# Side chains at the interface of a minibinder and a Rhizobium TfoX/Sxy protein

A helical methionine, flanked by a phenylalanine and a glutamate, lies in the middle of this site on the target, a TfoX/Sxy family DNA transformation protein from Rhizobium. The binder is a helical miniprotein of 91 residues. Every structure and effect described here is computed, and none rests on a measurement.

Target sequence: MPEPISALRNLGPKSEALLAEIGVNSVDDLRALGAVEAYAMLCFRFGKAISRNMLHAIAGALADRDWRQLTLEHKAELERMVEARLRRFESGPAVQD

Starting binder sequence: MSERERRALRRLERALARIFREAGGNEVVLKHVKLMHSVAEVIRDKERRKRMFRSTKKYIKKDIKKAKKAGDKKAVRLLKRLLRLAEVQER

Here is the predicted structure of the unmutated complex.
């Protein structure tokens, strides 16, 4: 049985609905993406409506920790990784010859 | 992942790159390009990829309807190309 997103701490029905809209319907789906990729995809789908708290909530959920207990250093690293990921897509998909 | 799958993903990525350039900064088109590119790059499990492209198709169809109502013929054309690409990935 796939474990639902709402079974994770930090994540509830609202988060579950948002993740479902990018095709993430289970904990296994979310774990396969990781927090940075899942958050980036939410940003692509929903734009600026997605809070940075969502990034921290997903990361905490996958680590089985309350997102408020993530260190400032960890949060900063997550945000740097997201910024790098989003920047990668600003120039468009890479074209291979 | 199979060589057939790799070739299909490379074809998708090339097509997405062309649409990205043609979009001329149209954010509605670009959001779908970025999302589909991310799926193609990150998701290695074929069945998970199919589910995510199925979700993407739903939102492309909604944006096609909106673009038609707005009279934005270029966006409609580009979004329809994205829809066809997503459909190929489900096969």
């Amino acid at each position: 049985m796939p474990e639902p997103i709402s079974a994770l701490r930090n994540l509830g029905p609202k988060s579950e609905a948002l993740l479902a809209e990018i095709g993430v319907n289970s904990v296994d789906d979310l774990r396969a993406l990781g927090a940075v990729e899942a958050y980036a995809m939410l940003c692509f789908r929903f734009g600026k409506a997605i809070s940075r708290n969502m990034l921290h909530a997903i990361a905490g959920a996958l680590a089985d920790r309350d997102w408020r207990q993530l260190t400032l250093e960890h949060k900063a690293e997550l945000e740097r990784m997201v910024e790098a990921r989003l920047r990668r897509f600003e120039s468009g998909p890479a074209v291979q010859d | 992942m199979s060589e057939r799958e790799r070739r299909a993903l490379r074809r998708l990525e090339r097509a997405l790159a062309r649409i990205f350039r043609e979009a001329g900064g149209n954010e509605v088109v670009l959001k779908h390009v970025k999302l589909m590119h991310s799926v193609a790059e990150v998701i290695r499990d074929k069945e998970r990829r199919k589910r995510m492209f199925r979700s993407t198709k739903k939102y492309i169809k909604k944006d096609i309807k909106k673009a038609k109502k707005a009279g934005d013929k270029k966006a409609v054309r580009l979004l329809k190309r994205l829809l066809r690409l997503a459909e190929v990935q489900e096969r």

Each round makes its substitutions in the current lead, the best-ranked binder so far.

## Phe20Thr

Binder Phe20, in helix 1, rests against the target loop at Ser91, Gly92 and Pro93. What happens when it becomes threonine?

Computed binding goes down, and the starting design remains the current lead. Thr20 reaches only target Pro93, probably because a short side chain covers less of the loop than a broad ring does.

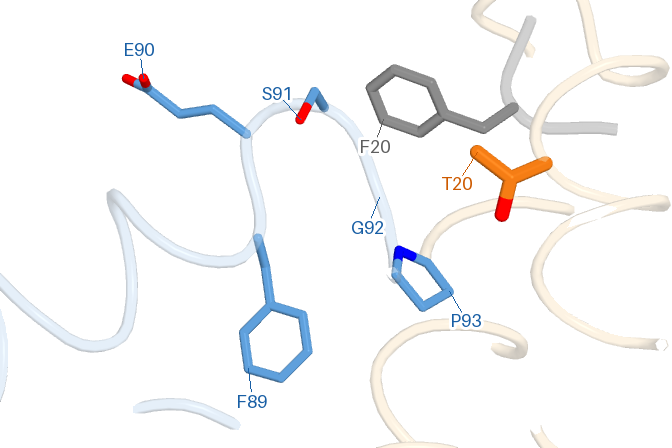
Phe20Thr beside target Ser91, Gly92 and Pro93, with the old side chain in gray, the new one in orange and target residues in blue. Each close-up shows one of several predicted models, with close polar atoms joined by dashes; only those that persist from model to model count as bonds in the text.

## Phe20Asn and Tyr59Glu

Binder Tyr59, in helix 3, hydrogen-bonds to target Glu21 and touches target Arg45. What if it becomes glutamate while the loop-covering Phe20 becomes asparagine?

The pair is expected to hurt and is dropped. Asn20 hydrogen-bonds to the backbone of target Ser91, and Glu59 forms a salt bridge with target Arg45 but sits near the negative target Glu21. Repulsion or the loss of either ring could be responsible.

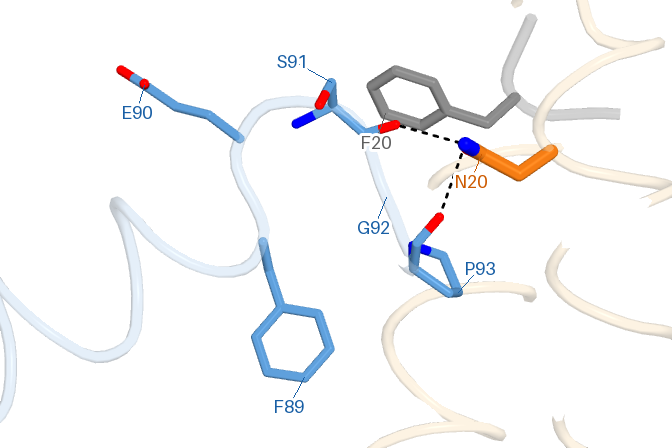
Phe20Asn beside target Ser91, Gly92 and Pro93.

## Arg48Ile

Binder Arg48, in helix 3, forms a salt bridge with target Asp29 and leans on target Ala32. How does isoleucine fare there?

Computed binding falls, so arginine stays. Ile48 still touches target Asp29, but the charge pairing and the contact with target Ala32 are gone, which may explain the decline.

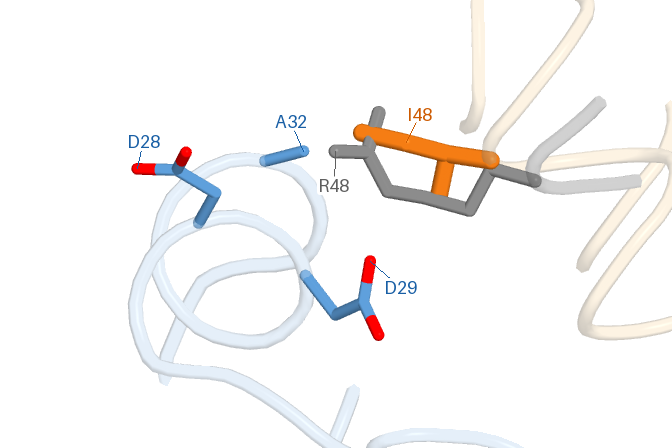
Arg48Ile with target Asp28, Asp29 and Ala32.

## Ala17Leu and Arg48Ile

What if the same replacement of salt-bridging Arg48 comes with leucine in place of binder Ala17, which touches target Pro93 from helix 1?

Together they are expected to hurt, and neither is kept. Leu17 adds target Val95 to its contacts, but the salt bridge is again missing, and binder Val33, Leu35 and Met52 lose some packing. The longer reach apparently fails to offset those losses.

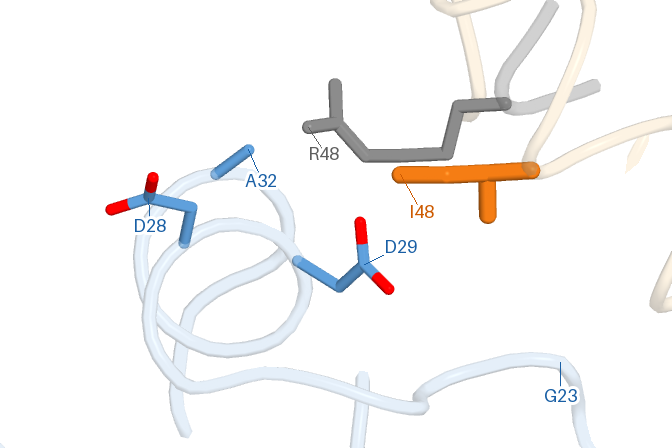
Arg48Ile with target Gly23, Asp28, Asp29 and Ala32.

## Glu13Lys

Binder Glu13, in helix 1, only grazes target Pro93. What does reversing its charge do?

Computed binding goes up, and this variant becomes the current lead. Lys13 merely brushes target Ala94, Val95 and Gln96, while contacts elsewhere are both gained and lost. Packing explains little, but a positive charge may better suit the target's tail, which ends in the acidic Asp97.

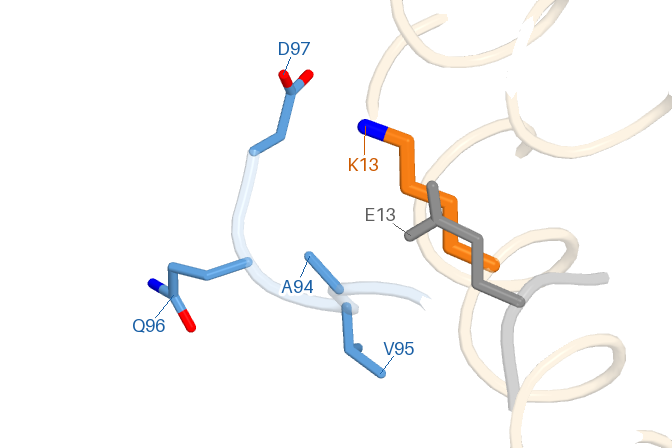
Glu13Lys near target Ala94, Val95, Gln96 and Asp97.

## Met52Arg

Binder Met52, in helix 3, lies against target Gly23 and Leu33. What comes of putting arginine there?

Computed binding drops sharply, and methionine is retained. Arg52 keeps target Gly23 but loses target Leu33, and binder Ser38 loses its hydrogen bond to target Glu37. A charged group is probably costly in this largely nonpolar spot.

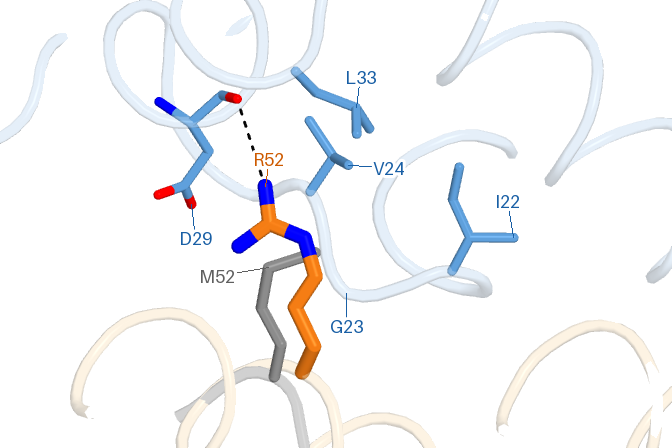
Met52Arg among target Ile22, Gly23, Asp29 and Leu33.

## Lys13Tyr

Binder Lys13 skims target Ala94, Val95 and Gln96. How does tyrosine compare?

It is expected to hurt, so Lys13 stays. Tyr13 makes only glancing contact with the tail, and binder Lys31 and Leu35 lose touch with target Arg45. That lysine outranks both an acidic and a neutral residue suggests its charge matters.

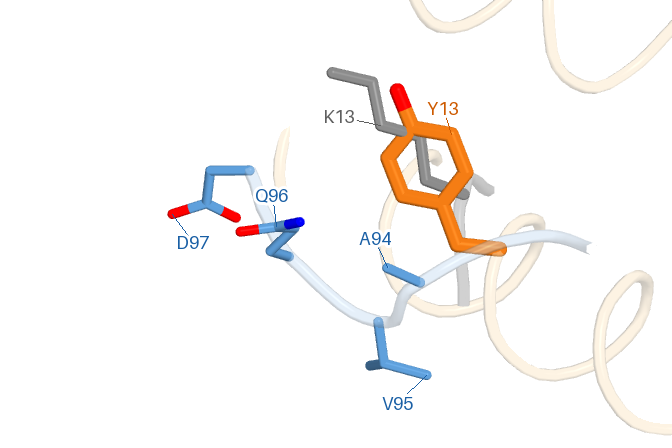
Lys13Tyr near target Ala94, Val95, Gln96 and Asp97.

## His37Phe and Met52Leu

Binder His37, in helix 2, touches target Phe89 and Pro93 and hydrogen-bonds to the backbone of target Ala94. What if it becomes phenylalanine while Met52, against target Gly23 and Leu33, becomes leucine?

Computed binding is about the same, and the current lead stands. Phe37 gives up the hydrogen bond but adds target Arg88 and Val95, while Leu52 shifts to target Ile22. Gains and losses may cancel, though the separate effects are unknown.

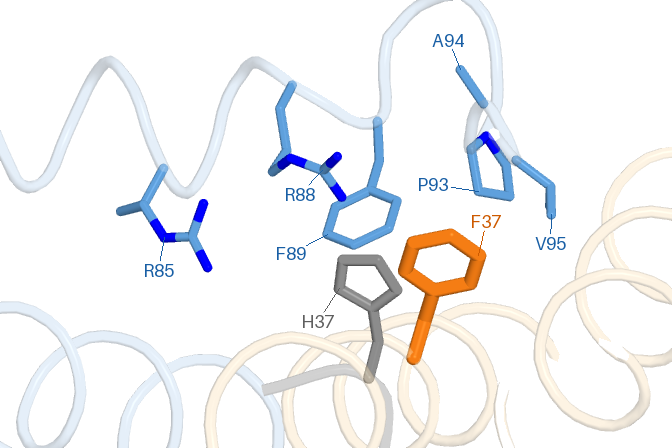
His37Phe with target Arg88, Phe89, Pro93, Ala94 and Val95.

## Thr56Leu

Binder Thr56, in helix 3, has no lasting contact with the target. What does leucine do in its place?

The substitution is expected to help, and it joins Lys13 in the current lead. Leu56 settles against target Ile22. The longer, nonpolar side chain likely reaches a hydrophobic surface that threonine leaves unused.

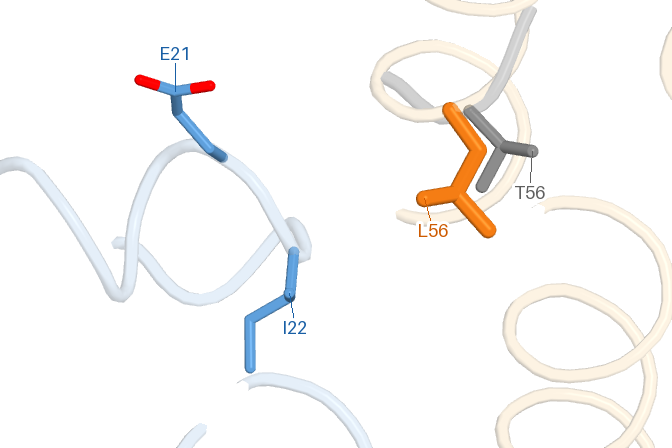
Thr56Leu beside target Glu21 and Ile22.

## Ala8Ser

Binder Ala8, in helix 1, also lacks a lasting target contact. What happens with serine?

Computed binding holds about level, and alanine stays. Ser8 finds no partner on the target either, so the added hydroxyl presumably matters little.

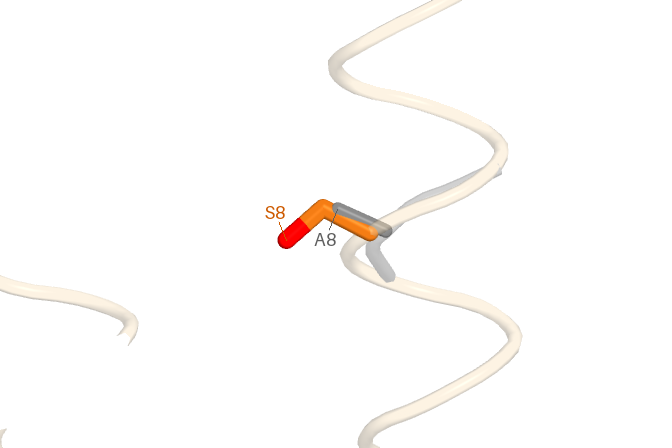
Ala8Ser, with no target residue close enough to be drawn.

## Arg14Pro

Binder Arg14, in helix 1, rests on target Val95. What is the effect of proline?

Computed binding goes down, and the substitution is set aside. Pro14 scarcely reaches target Val95. Proline also lacks the backbone hydrogen that helices use for bonding, so it may unsettle helix 1.

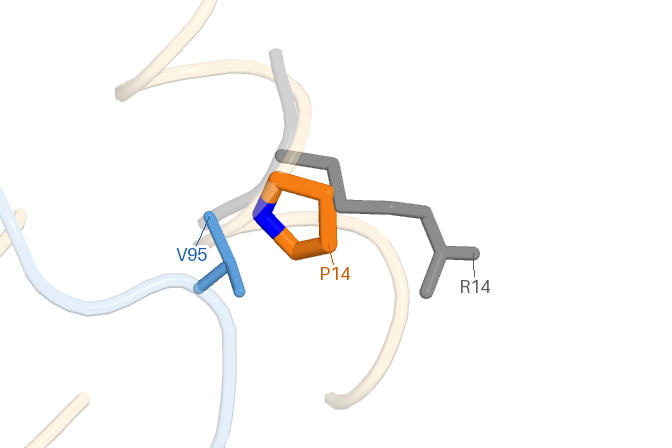
Arg14Pro next to target Val95.

## Lys34Trp and Leu35Trp

In binder helix 2, Lys34 lies along target Phe44 and Phe89, and Leu35 meets target Met41, Phe44 and Arg45. What if both become tryptophan?

This is expected to hurt badly, and the current lead is unchanged. Trp34 extends to target Gly92 and Pro93, while Trp35 leaves target Phe44 and Arg45 and hydrogen-bonds to the backbone of target Ile22. Binder His37 loses target Phe89, and binder Met52 loses target Leu33. The added bulk may disturb the surrounding fit, though neither ring can be blamed alone.

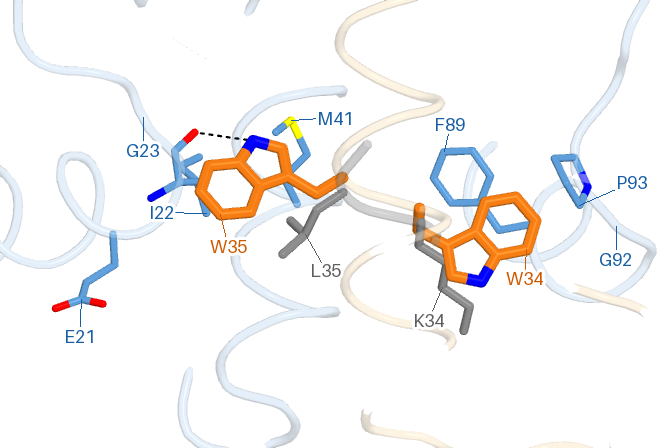
Lys34Trp and Leu35Trp with target Ile22, Met41, Phe89, Gly92 and Pro93.

## Val42Trp

Binder Val42, in helix 2, touches target Leu33 and Glu37. How does tryptophan fare here?

Computed binding is essentially unchanged, so valine stays. Trp42 also reaches target Ala40, Met41 and Arg85, but binder Ser38 loses its hydrogen bonds to target Glu37 and Arg85. The extra packing seems to be traded against polar contacts.

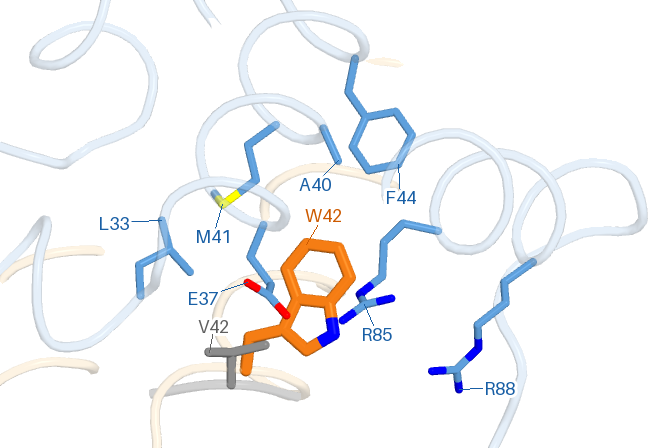
Val42Trp among target Leu33, Glu37, Ala40, Met41 and Arg85.

## Val42Leu and Tyr59Leu

What if leucine replaces both binder Val42, against target Leu33 and Glu37, and binder Tyr59, against target Glu21 and Arg45?

The pair is expected to make little difference and is not carried forward. Leu42 keeps valine's partners, while Leu59 retains only target Arg45. Binder Ser38 again loses its hydrogen bonds, perhaps offset by a salt bridge between binder Glu41 and target Arg85.

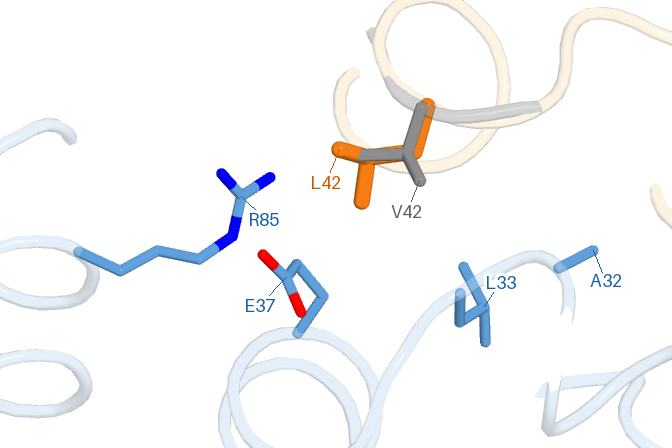
Val42Leu with target Ala32, Leu33, Glu37 and Arg85.

## Lys31Met and Arg48Ile

Binder Lys31, in helix 2, lies against the likewise positive target Arg45. Binder Arg48 touches target Asp28 and Ala32 and pairs with target Asp29. What happens when they become methionine and isoleucine, respectively?

Computed binding goes up, and both substitutions enter the current lead. Met31 keeps the contact with target Arg45 without the like charge, and Ile48 covers target Asp28, Asp29 and Ala32 without a salt bridge. Since Arg48Ile alone lowers computed binding in the starting design, relief of repulsion is a plausible cause. Lys31Met is never tested alone, however, and Ile48 packs more fully here.

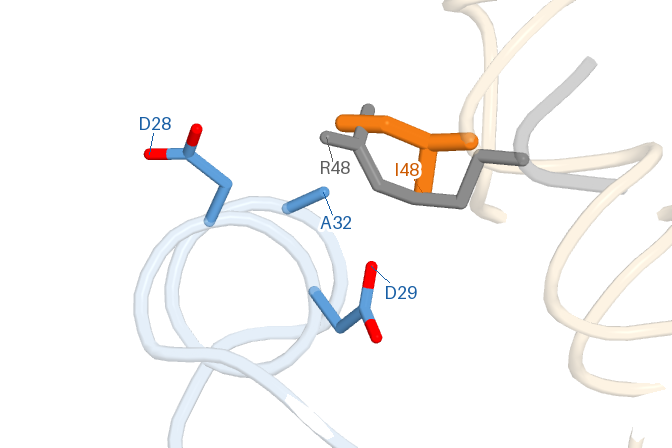
Arg48Ile against target Asp28, Asp29 and Ala32.

## Met52Arg alongside Ile48

With isoleucine at nearby position 48, binder Met52 touches target Gly23, Asp29 and Leu33. What does arginine do at position 52 now?

Computed binding again goes down steeply, and Met52 stays. Arg52 gains a salt bridge to target Asp29 and a hydrogen bond to the backbone of target Gly23. Yet it loses target Leu33, and binder Ile48 parts from target Asp28 and Asp29. The polar bonds apparently cannot replace the lost packing.

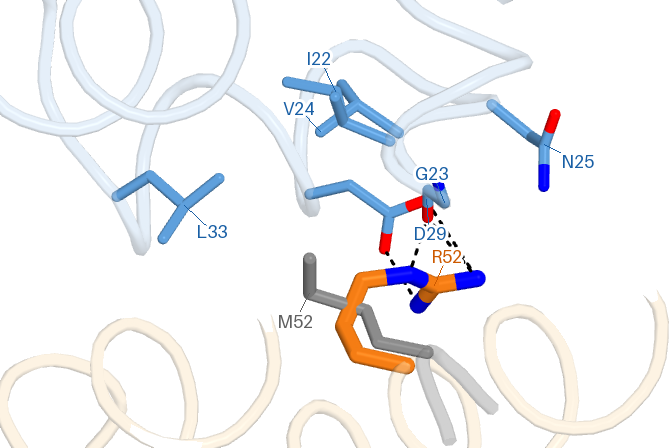
Met52Arg with target Gly23, Asn25, Asp29 and Leu33.

## What does this target want from a binder?

The best design overall carries Glu13Lys, Lys31Met, Arg48Ile and Thr56Leu. Its computed binding is far better than that of the start, and its interface is predicted with confidence.

Final binder sequence: MSERERRALRRLKRALARIFREAGGNEVVLMHVKLMHSVAEVIRDKEIRKRMFRSLKKYIKKDIKKAKKAGDKKAVRLLKRLLRLAEVQER

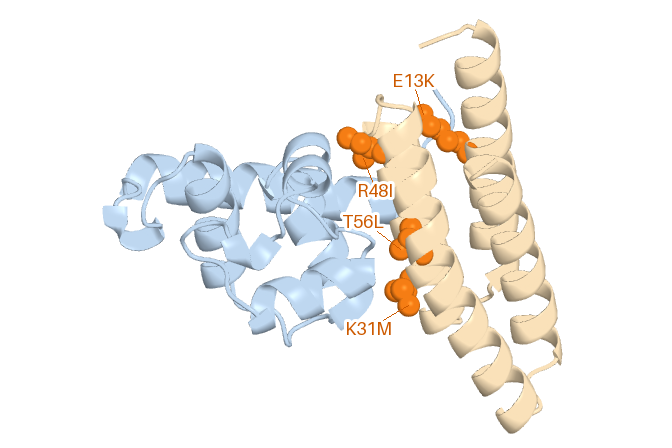
The whole final complex, with the target in pale blue, the binder in pale orange and side chains that differ from the start as orange spheres.

The predictions favor a nonpolar center built from moderately sized side chains. Binder Leu35, Met52 and Leu56 together cover target Ile22, Gly23, Leu33, Met41 and Phe44, with binder Lys34 lying along target Phe44 and Phe89. Beside them, binder Ser38 hydrogen-bonds to target Glu37 and Arg85, and binder Arg51 pairs with target Asp29, though neither is tested directly.

Along the target's tail, they favor a ring at binder position 20, lysine at 13 and arginine over proline at 14. Uncharged side chains at binder positions 31 and 48 are favored as a pair, while position 42 accepts nonpolar residues of several sizes.

They disfavor arginine at binder position 52 and paired tryptophans at 34 and 35 most strongly, and also a small polar residue at 20. New contacts do not guarantee better predicted binding, especially when they displace existing ones.